Nanobody variants against the methyltransferase UbiE

The surface that this nanobody covered in the models was a run of strands on UbiE, the ubiquinone/menaquinone biosynthesis C-methyltransferase, together with the loops and a helix around them. It mixed aromatic rings with charged side chains and exposed backbone. Every structure here was predicted and every verdict on binding drawn from those predictions, with nothing measured.

Target sequence: MASSSELGPASRLYQPYLKAGHRILEIGSSSGTNLSLLTRGIGIDAYGIDPSETAVIKGHIEFPELHLSVGTADQLDFPDGYFDFILFGFCLYLVDRTLLTKTIAEADRCLKDGGHIAITDFRPDVPTTRPYKHFEGLISYKYPYEQIFLAFPHFQLVESRTFSHSEDAYHADPQERVSASVIRKSLQEGYQQL

Starting nanobody: QVKLEESGGGLVQAGGSLRLSCAASGSTISNFKMGWFRQAPGKEREFVADINPSGIITYYADSVKGRFTIYRDNYKNTVYLQMNSLKPEDTAVYYCNAFDRITYEFYWGQGTQVTVSS

Backbone model:
């Protein structure tokens, strides 16, 4: 198991939810560095998707324990109810606005009833957009993305924490604020049966 | 101690087919992620395909997709790679890989040579 000093603050929040024999999906896994560290030694079945073919190829060499594939968040090539835990790792803010609702629906479809969604993303005071500095033509949309899931009664917030992205004492910049949120899916708790 | 042994390599003409086998001993593979990698002389090892423990989820390198099929038979404790429509660029030593998520241990076979003549 990775020690608490090796994990970032979001992964320290998520790791207690991971159980041996369960399945986790990270959407936006890149080459799998975060996924590998988060799941190391737990005995969980770990899956990652990322749109970068270069990152996925590198990940297959570096982290042969992971099931990595090229894919996008709006088209998850997995069976219904396949995962116990789905993590969005710094990816929703880069999803095309016209694909955002399909992205939510695909995560819901692939997640077991009783499972969890985790979201690590920027959390400004107001919805914010700007050009993404690492890729020309791409636009970022910073927003408290857990709120989109929470519009549905079958998703309930378990906990949420806010950090500075740089982990610097300069915490006044809203553009560096990050939240980590854990959301449970439960139809039974979301809807009263009569 | 878990041991992986590849077989089924050989010389084949372009357009032909081969089936590689990777037989495991020392433990069952039912909980293992299984995969195939290959390495041509003077090149870096490259990913070919993998398959999850249940056999439901597979993934293929773009260069082999549609031509190669990975599958497993947990009763025979063996994973296979069916290689169709072989090309000279598929010439390599093919290595079986296993990952046991319970013990967090990796296993590699010693490889089997595949040679595709034009």
């Amino acid at each position: 198991m990775a020690s608490s000093s090796e994990l970032g603050p979001a992964s320290r929040l998520y790791q207690p939810y991971l159980k041996a024999g369960h399945r986790i999906l990270e959407i936006g896994s890149s080459s799998g560095t975060n996924l590998s560290l988060l799941t190391r030694g737990i005995g969980i079945d770990a899956y990652g998707i990322d749109p970068s073919e270069t990152a996925v190829i590198k990940g297959h060499i570096e982290f042969p324990e992971l099931h990595l594939s090229v894919g996008t968040a709006d088209q998850l090539d997995f069976p219904d109810g396949y995962f116990d835990f789905i993590l969005f790792g710094f990816c929703l803010y880069l999803v095309d606005r016209t694909l955002l609702t399909k992205t939510i629906a695909e995560a819901d479809r692939c997640l077991k009833d009783g499972g969890h969604i985790a979201i690590t993303d920027f959390r400004p005071d107001v919805p914010t957009t700007r050009p993404y500095k690492h890729f020309e033509g791409l636009i970022s949309y910073k927003y408290p993305y857990e709120q989109i899931f929470l519009a549905f009664p079958h998703f309930q917030l378990v906990e949420s924490r806010t950090f500075s992205h740089s982990e610097d004492a300069y915490h006044a910049d809203p553009q560096e604020r990050v939240s980590a949120s854990v959301i449970r899916k439960s139809l039974q708790e979301g809807y009263q049966q009569l | 101690q878990v041991k992986l042994e590849e077989s089924g390599g050989g010389l084949v003409q372009a357009g032909g087919s081969l089936r590689l086998s990777c037989a495991a001993s020392g433990s069952t593979i039912s909980n293992f992620k299984m995969g195939w990698f290959r390495q041509a002389p003077g090149k870096e090892r490259e990913f070919v395909a993998d398959i999850n423990p249940s056999g439901i989820i597979t993934y293929y390198a773009d260069s082999v997709k549609g031509r190669f099929t990975i599958y497993r038979d947990n009763y025979k404790n063996t994973v296979y790679l069916q290689m169709n429509s072989l090309k000279p660029e598929d010439t390599a030593v093919y290595y079986c890989n296993a990952f046991d998520r319970i013990t967090y241990e990796f296993y590699w076979g010693q490889g089997t040579q595949v040679t595709v003549s034009s």

Residues are numbered sequentially along each chain, without an antibody scheme. At the start, the nanobody's CDR2 lay over the target's Tyr47, Phe78 and Tyr82, while CDR3 stretched from target Arg40 to Pro64 and Glu65. Lys33 in CDR1 hydrogen-bonded to the backbone of target Pro64, and framework Phe37 and Phe47 leaned on the target helix at Ile61 and His60. Each variant was made from the running best and compared with it, and all swaps were in the nanobody.

Variant 1 combined N52S and F106A. Asn52, in CDR2, had hydrogen-bonded to target Tyr47 and Tyr82 and touched His67, and Phe106, in CDR3, had rested on target Pro64 and Glu65. The pair was strongly disfavored by the calculation, and the starting design stayed. No reliable binding pose emerged. Shortening side chains at two separate patches may have removed too much support, but this variant alone could not apportion the blame.

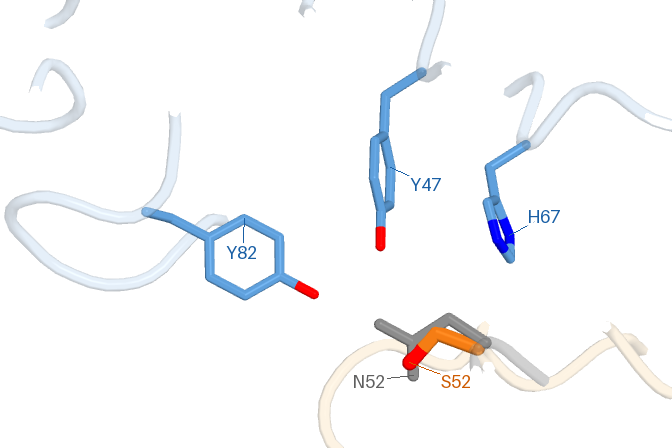
The N52S swap beside target Tyr47, His67 and Tyr82, with the old side chain in gray, the new one in orange and target residues in blue. Dashes in these pictures mark polar contacts in a single prediction; some don't hold up in repeat predictions, and the text doesn't count them.

Variant 2 made the swap T103A in CDR3, where the threonine had no consistent contact with the target. This was expected to enhance affinity, and it became the running best. Alanine did not engage the target either, although nearby Arg101 now lay against target Ile44. Removing a branched side chain may have let the loop settle differently, so any benefit was probably indirect.

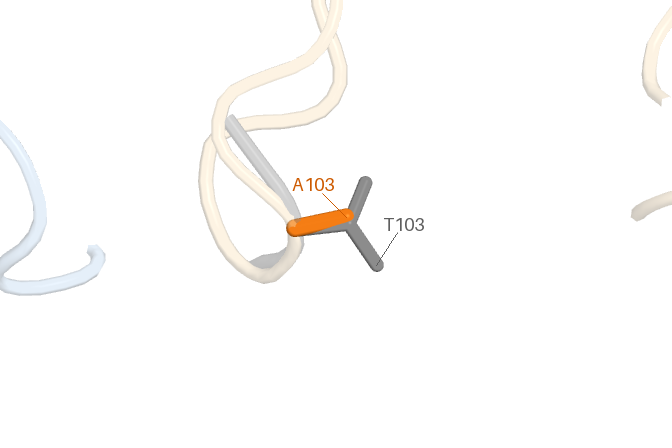
The T103A swap, with no target residue near enough to be drawn.

Variant 3 tested I57F. Ile57, in CDR2, had nestled among target Tyr47, His67, Phe78 and Tyr82. The swap was predicted to weaken binding greatly and was dropped. Phenylalanine still reached Tyr47 and Phe78, but not the other two. The nanobody's Asn52 also stopped packing against Tyr47, and Arg101 lost a hydrogen bond to the backbone of target Gly43. An aromatic patch can look like an invitation to add a ring, but this one apparently fitted a compact, branched side chain better.

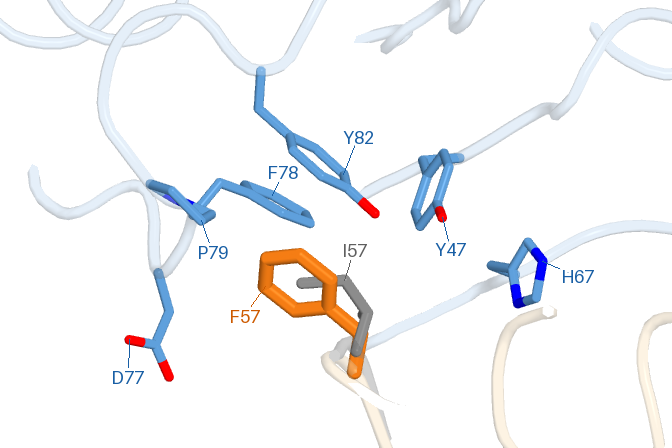
The I57F swap among target Tyr47, His67, Asp77, Phe78, Pro79 and Tyr82.

Variant 4 introduced Y59F in CDR2. Tyr59 had lain against target His60 and Ser69 and hydrogen-bonded to the backbone of Val70. The change was computed to be highly unfavorable, leaving the running best in place. The nanobody no longer had a trustworthy pose. Since the two side chains differ only by a hydroxyl, that group probably helped fix the ring against the target's strand.

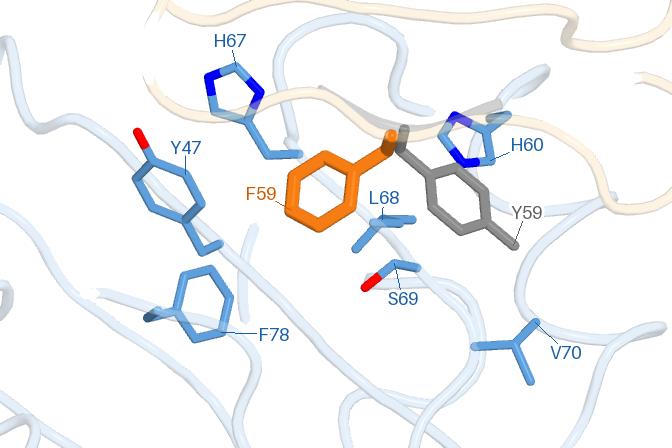
The Y59F swap with target Tyr47, His60, His67, Leu68, Ser69, Val70 and Phe78.

Variant 5 took N52S by itself, replacing the asparagine that hydrogen-bonded to target Tyr47 and Tyr82. It was predicted to be neutral and was not kept. Serine only grazed Tyr47, His67 and Tyr82, while the nanobody's Ile56 picked up contact with Tyr82. The asparagine's hydrogen bonds therefore seemed dispensable. That cast suspicion on F106A in variant 1, although Ala103 was now present and the comparison was imperfect.

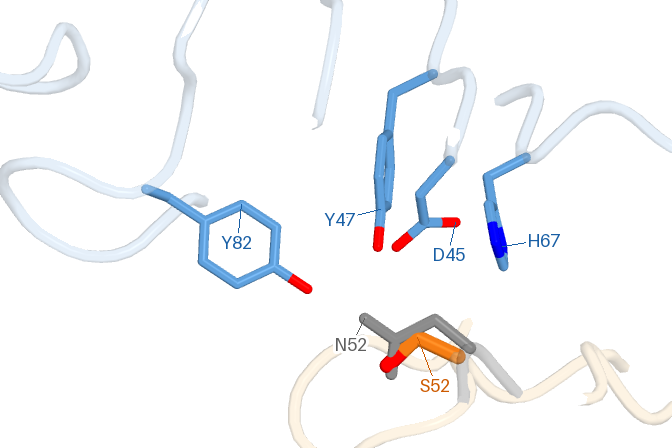
The N52S swap near target Asp45, Tyr47, His67 and Tyr82.

Variant 6 brought in S54D, at a CDR2 serine that had hydrogen-bonded to target Tyr82. The calculation favored it, and Asp54 joined Ala103 in the running best. Aspartate preserved the bond to Tyr82 and added a salt bridge to target Arg23. The likely advantage was that a short carboxylate could serve both neighbors, gaining a charged partner without giving up the old one.

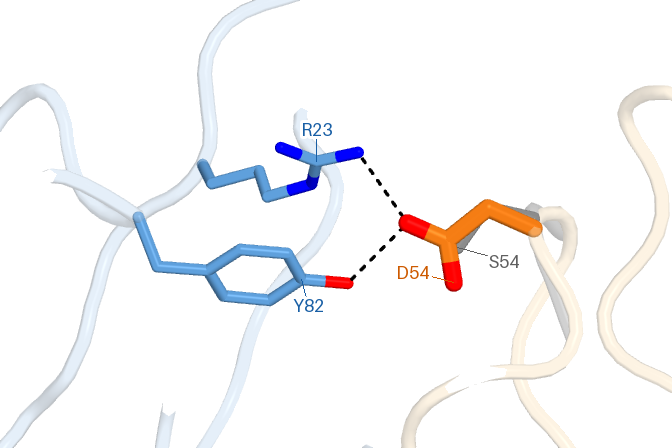
The S54D swap beside target Arg23 and Tyr82.

Variant 7 paired Y104N with F106Q in CDR3. Tyr104 had packed against target Arg40, and Phe106 against Pro64 and Glu65. Predicted binding was essentially unchanged, so both rings stayed. Asn104 touched target Gly41 instead, and Gln106 kept Pro64 while hydrogen-bonding to Glu65. Elsewhere, the nanobody's Phe37 reached Pro64, but Ile56 left target Pro79 and Tyr59 left target Val56. Polar contacts may have made up for the lost aromatic packing, though the two swaps could not be judged separately.

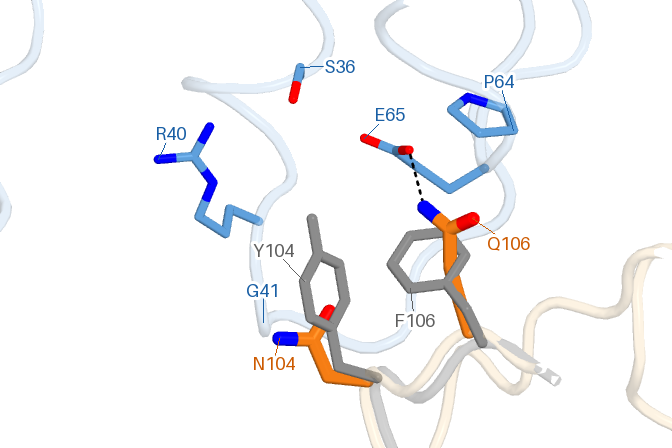
The Y104N and F106Q swaps with target Ser36, Arg40, Gly41, Pro64 and Glu65.

Variant 8 carried N97G, at the base of CDR3, where the asparagine had merely brushed target Pro64. It was expected to reduce affinity sharply and was set aside. Glycine made no lasting contact, and the surrounding interface rearranged. The nanobody's Lys33, Phe99 and Ile102 gained contacts, but Ile56 lost target Pro79, and Arg101 lost both Ile44 and its bond to the Gly43 backbone. So faint an original contact could hardly explain the result; Asn97 may instead have supported the loop's shape.

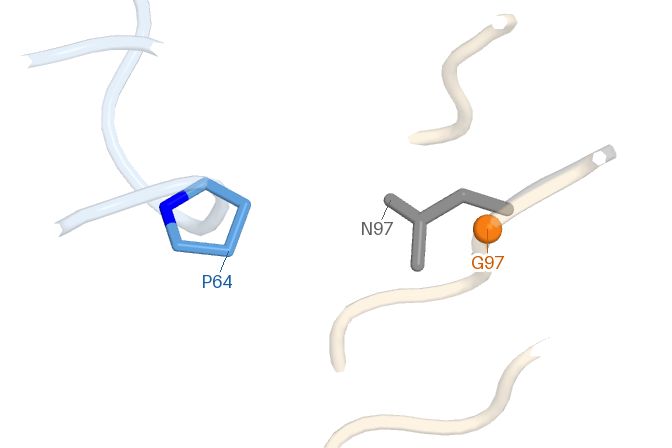
The N97G swap near target Pro64.

Variant 9 tried N52L, at the asparagine that bonded to target Tyr47 and Tyr82 and touched His67. The prediction was severely deleterious, and the running best stood. No dependable pose was found. Serine had been tolerated here, so lost hydrogen bonds were an unlikely full explanation. More plausibly, leucine's nonpolar bulk fitted badly beside the tyrosine hydroxyls.

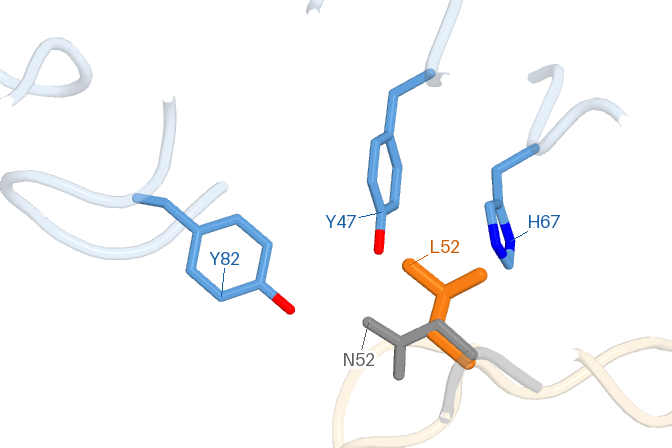
The N52L swap, laid onto the earlier design's pose, with target Tyr47, His67 and Tyr82.

Variant 10 made Y59R, where the tyrosine was then touching target Val56, His60 and Ser69. The calculation disfavored this heavily, and Tyr59 was retained. Arginine hydrogen-bonded to Ser69 and reached Phe78, but abandoned Val56 and His60 on the helix. The nanobody's Asn52, Ile56 and Arg101 each lost packing as well. Taken with Y59F, this suggested that the site called for the ring and its hydroxyl together.

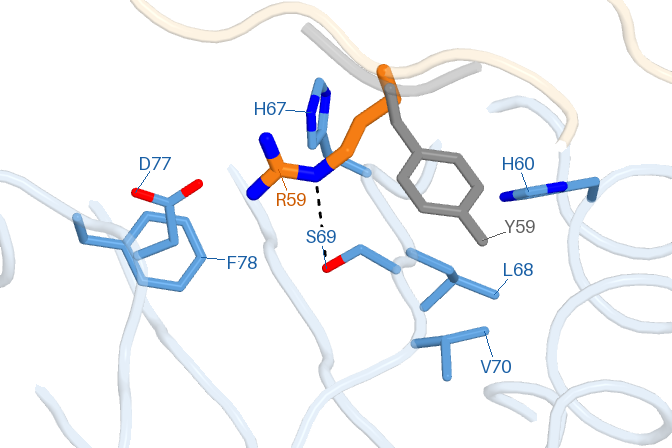
The Y59R swap with target His60, His67, Leu68, Ser69, Val70, Asp77 and Phe78.

Variant 11 placed F99R in CDR3, where Phe99 had rested against target Glu65. Binding was predicted to weaken drastically, and the swap was discarded. The model could not place the nanobody with any confidence. A glutamate nearby evidently did not guarantee a useful salt bridge. The ring may have been bracing CDR3, or arginine may have sat poorly near the nanobody's Lys33, which also touched Glu65.

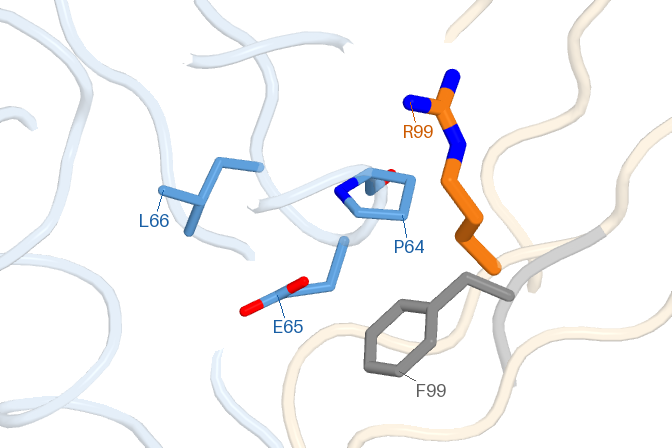
The F99R swap, laid onto the earlier design's pose, with target Pro64, Glu65 and Leu66.

Variant 12 joined D54Y to F106N. Asp54 had held target Arg23 and Tyr82, and Phe106 had covered Pro64 and Glu65. Together they were computed to be neither favorable nor unfavorable, and neither went forward. Tyr54 only skimmed Arg23, Asp45 and Tyr82, whereas Asn106 and the nanobody's Tyr104 both hydrogen-bonded to Glu65. The nanobody's Trp108 reached Pro64, and packing shifted around CDR2. Gains around Glu65 may have offset the missing salt bridge, which was apparently useful without being essential.

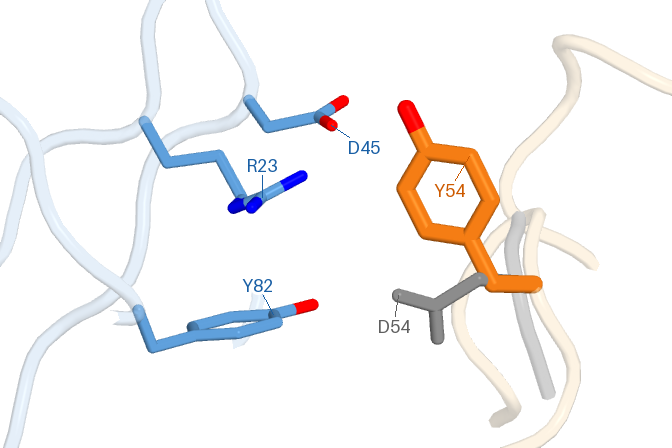
The D54Y swap near target Arg23, Asp45 and Tyr82.

Variant 13 tested A103E, at the CDR3 alanine that had no regular partner on the target. Affinity was expected to stay about level, so alanine remained. Glutamate found no partner either. Its tolerance suggested that small size was not what mattered here, and that the earlier predicted gain came more from removing threonine.

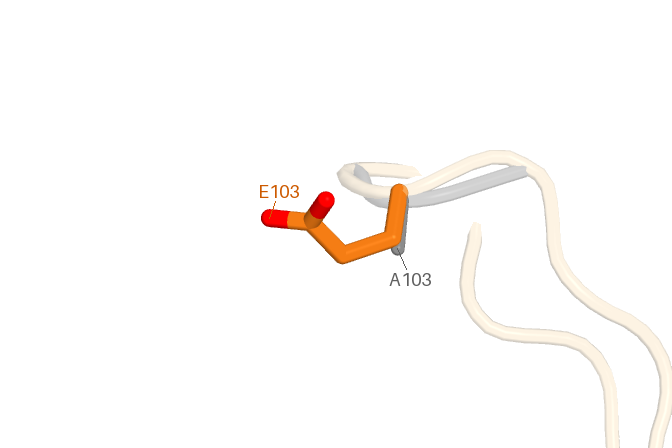
The A103E swap, with no target residue close enough to be shown.

Variant 14 combined I51T in CDR2 with N97K in CDR3. The old residues had made only glancing contact, Ile51 with target His67 and Asn97 with Pro64. The combination was predicted to be strongly deleterious and was not adopted. Thr51 had no stable contact, while Lys97 packed against Pro64. The nanobody's Lys33 left target Glu65 and bonded to the Leu66 backbone, and Arg101 lost Ile44. Some of these shifts echoed N97G, hinting again at a structural role for Asn97, but I51T could have been just as responsible.

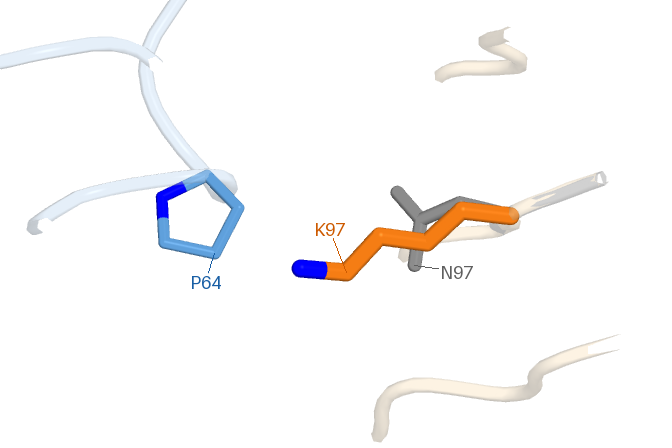
The N97K swap near target Pro64.

Variant 15 put N52S together with I102F. Asn52 had bonded to target Tyr47 and Tyr82 and touched His67, while Ile102, in CDR3, had no persistent target contact. This pair was predicted to strengthen binding and became the running best. Ser52 lay against Tyr47, and Phe102 spread over target Ala20, Gly21 and Gly43. The nanobody's Pro53 gained target Asp45 and Asp54 packed against Tyr82, though Tyr59 lost Val56. Such small target residues leave backbone exposed for a flat ring to cover. Since N52S had been neutral earlier, Phe102 was the likelier source of the gain, but it was never tested alone.

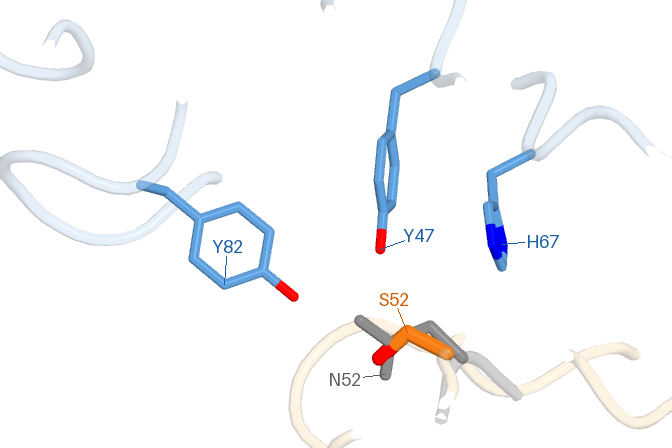
The N52S swap with target Tyr47, His67 and Tyr82.

That variant was the best overall, carrying N52S, S54D, I102F and T103A. The calculation favored it over the start by a wide margin and modelled its interface with confidence.

Final nanobody: QVKLEESGGGLVQAGGSLRLSCAASGSTISNFKMGWFRQAPGKEREFVADISPDGIITYYADSVKGRFTIYRDNYKNTVYLQMNSLKPEDTAVYYCNAFDRFAYEFYWGQGTQVTVSS

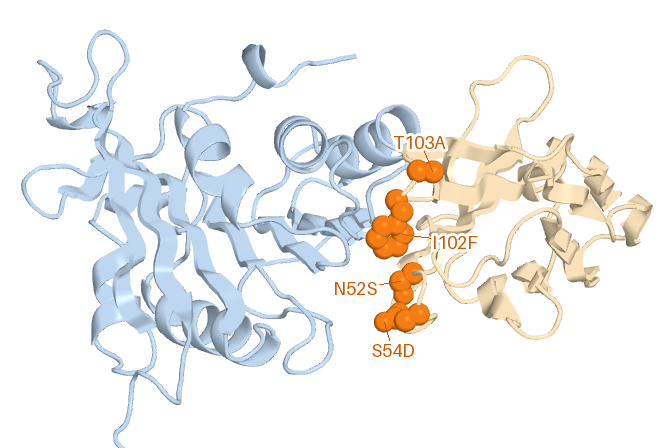
The whole final complex, with the target in pale blue, the nanobody in pale orange and the side chains that differ from the start as orange spheres.

So what did this target want? In CDR2, the predictions favored compact, hydrophobic Ile57 against target Tyr47, Phe78 and Tyr82, and Tyr59, hydroxyl included, against His60, Ser69 and the Val70 backbone. They preferred a small polar residue at nanobody position 52 and an aspartate at 54, facing target Arg23 and Tyr82. In CDR3, they favored keeping Asn97 and Phe99, having alanine or glutamate rather than threonine at 103, and probably placing a ring at 102 over the target's glycine-bearing loops. Positions 104 and 106 accepted amide side chains in the pairings tried. The nanobody's Lys33, Phe37, Phe47 and Arg101 also contacted the target from start to finish, but were never varied.

The predictions argued against leucine at 52, phenylalanine at 57, phenylalanine or arginine at 59, glycine at 97 and arginine at 99. They also counseled caution with alanine at 106, threonine at 51 and lysine at 97, each of which was seen only in a disfavored pair.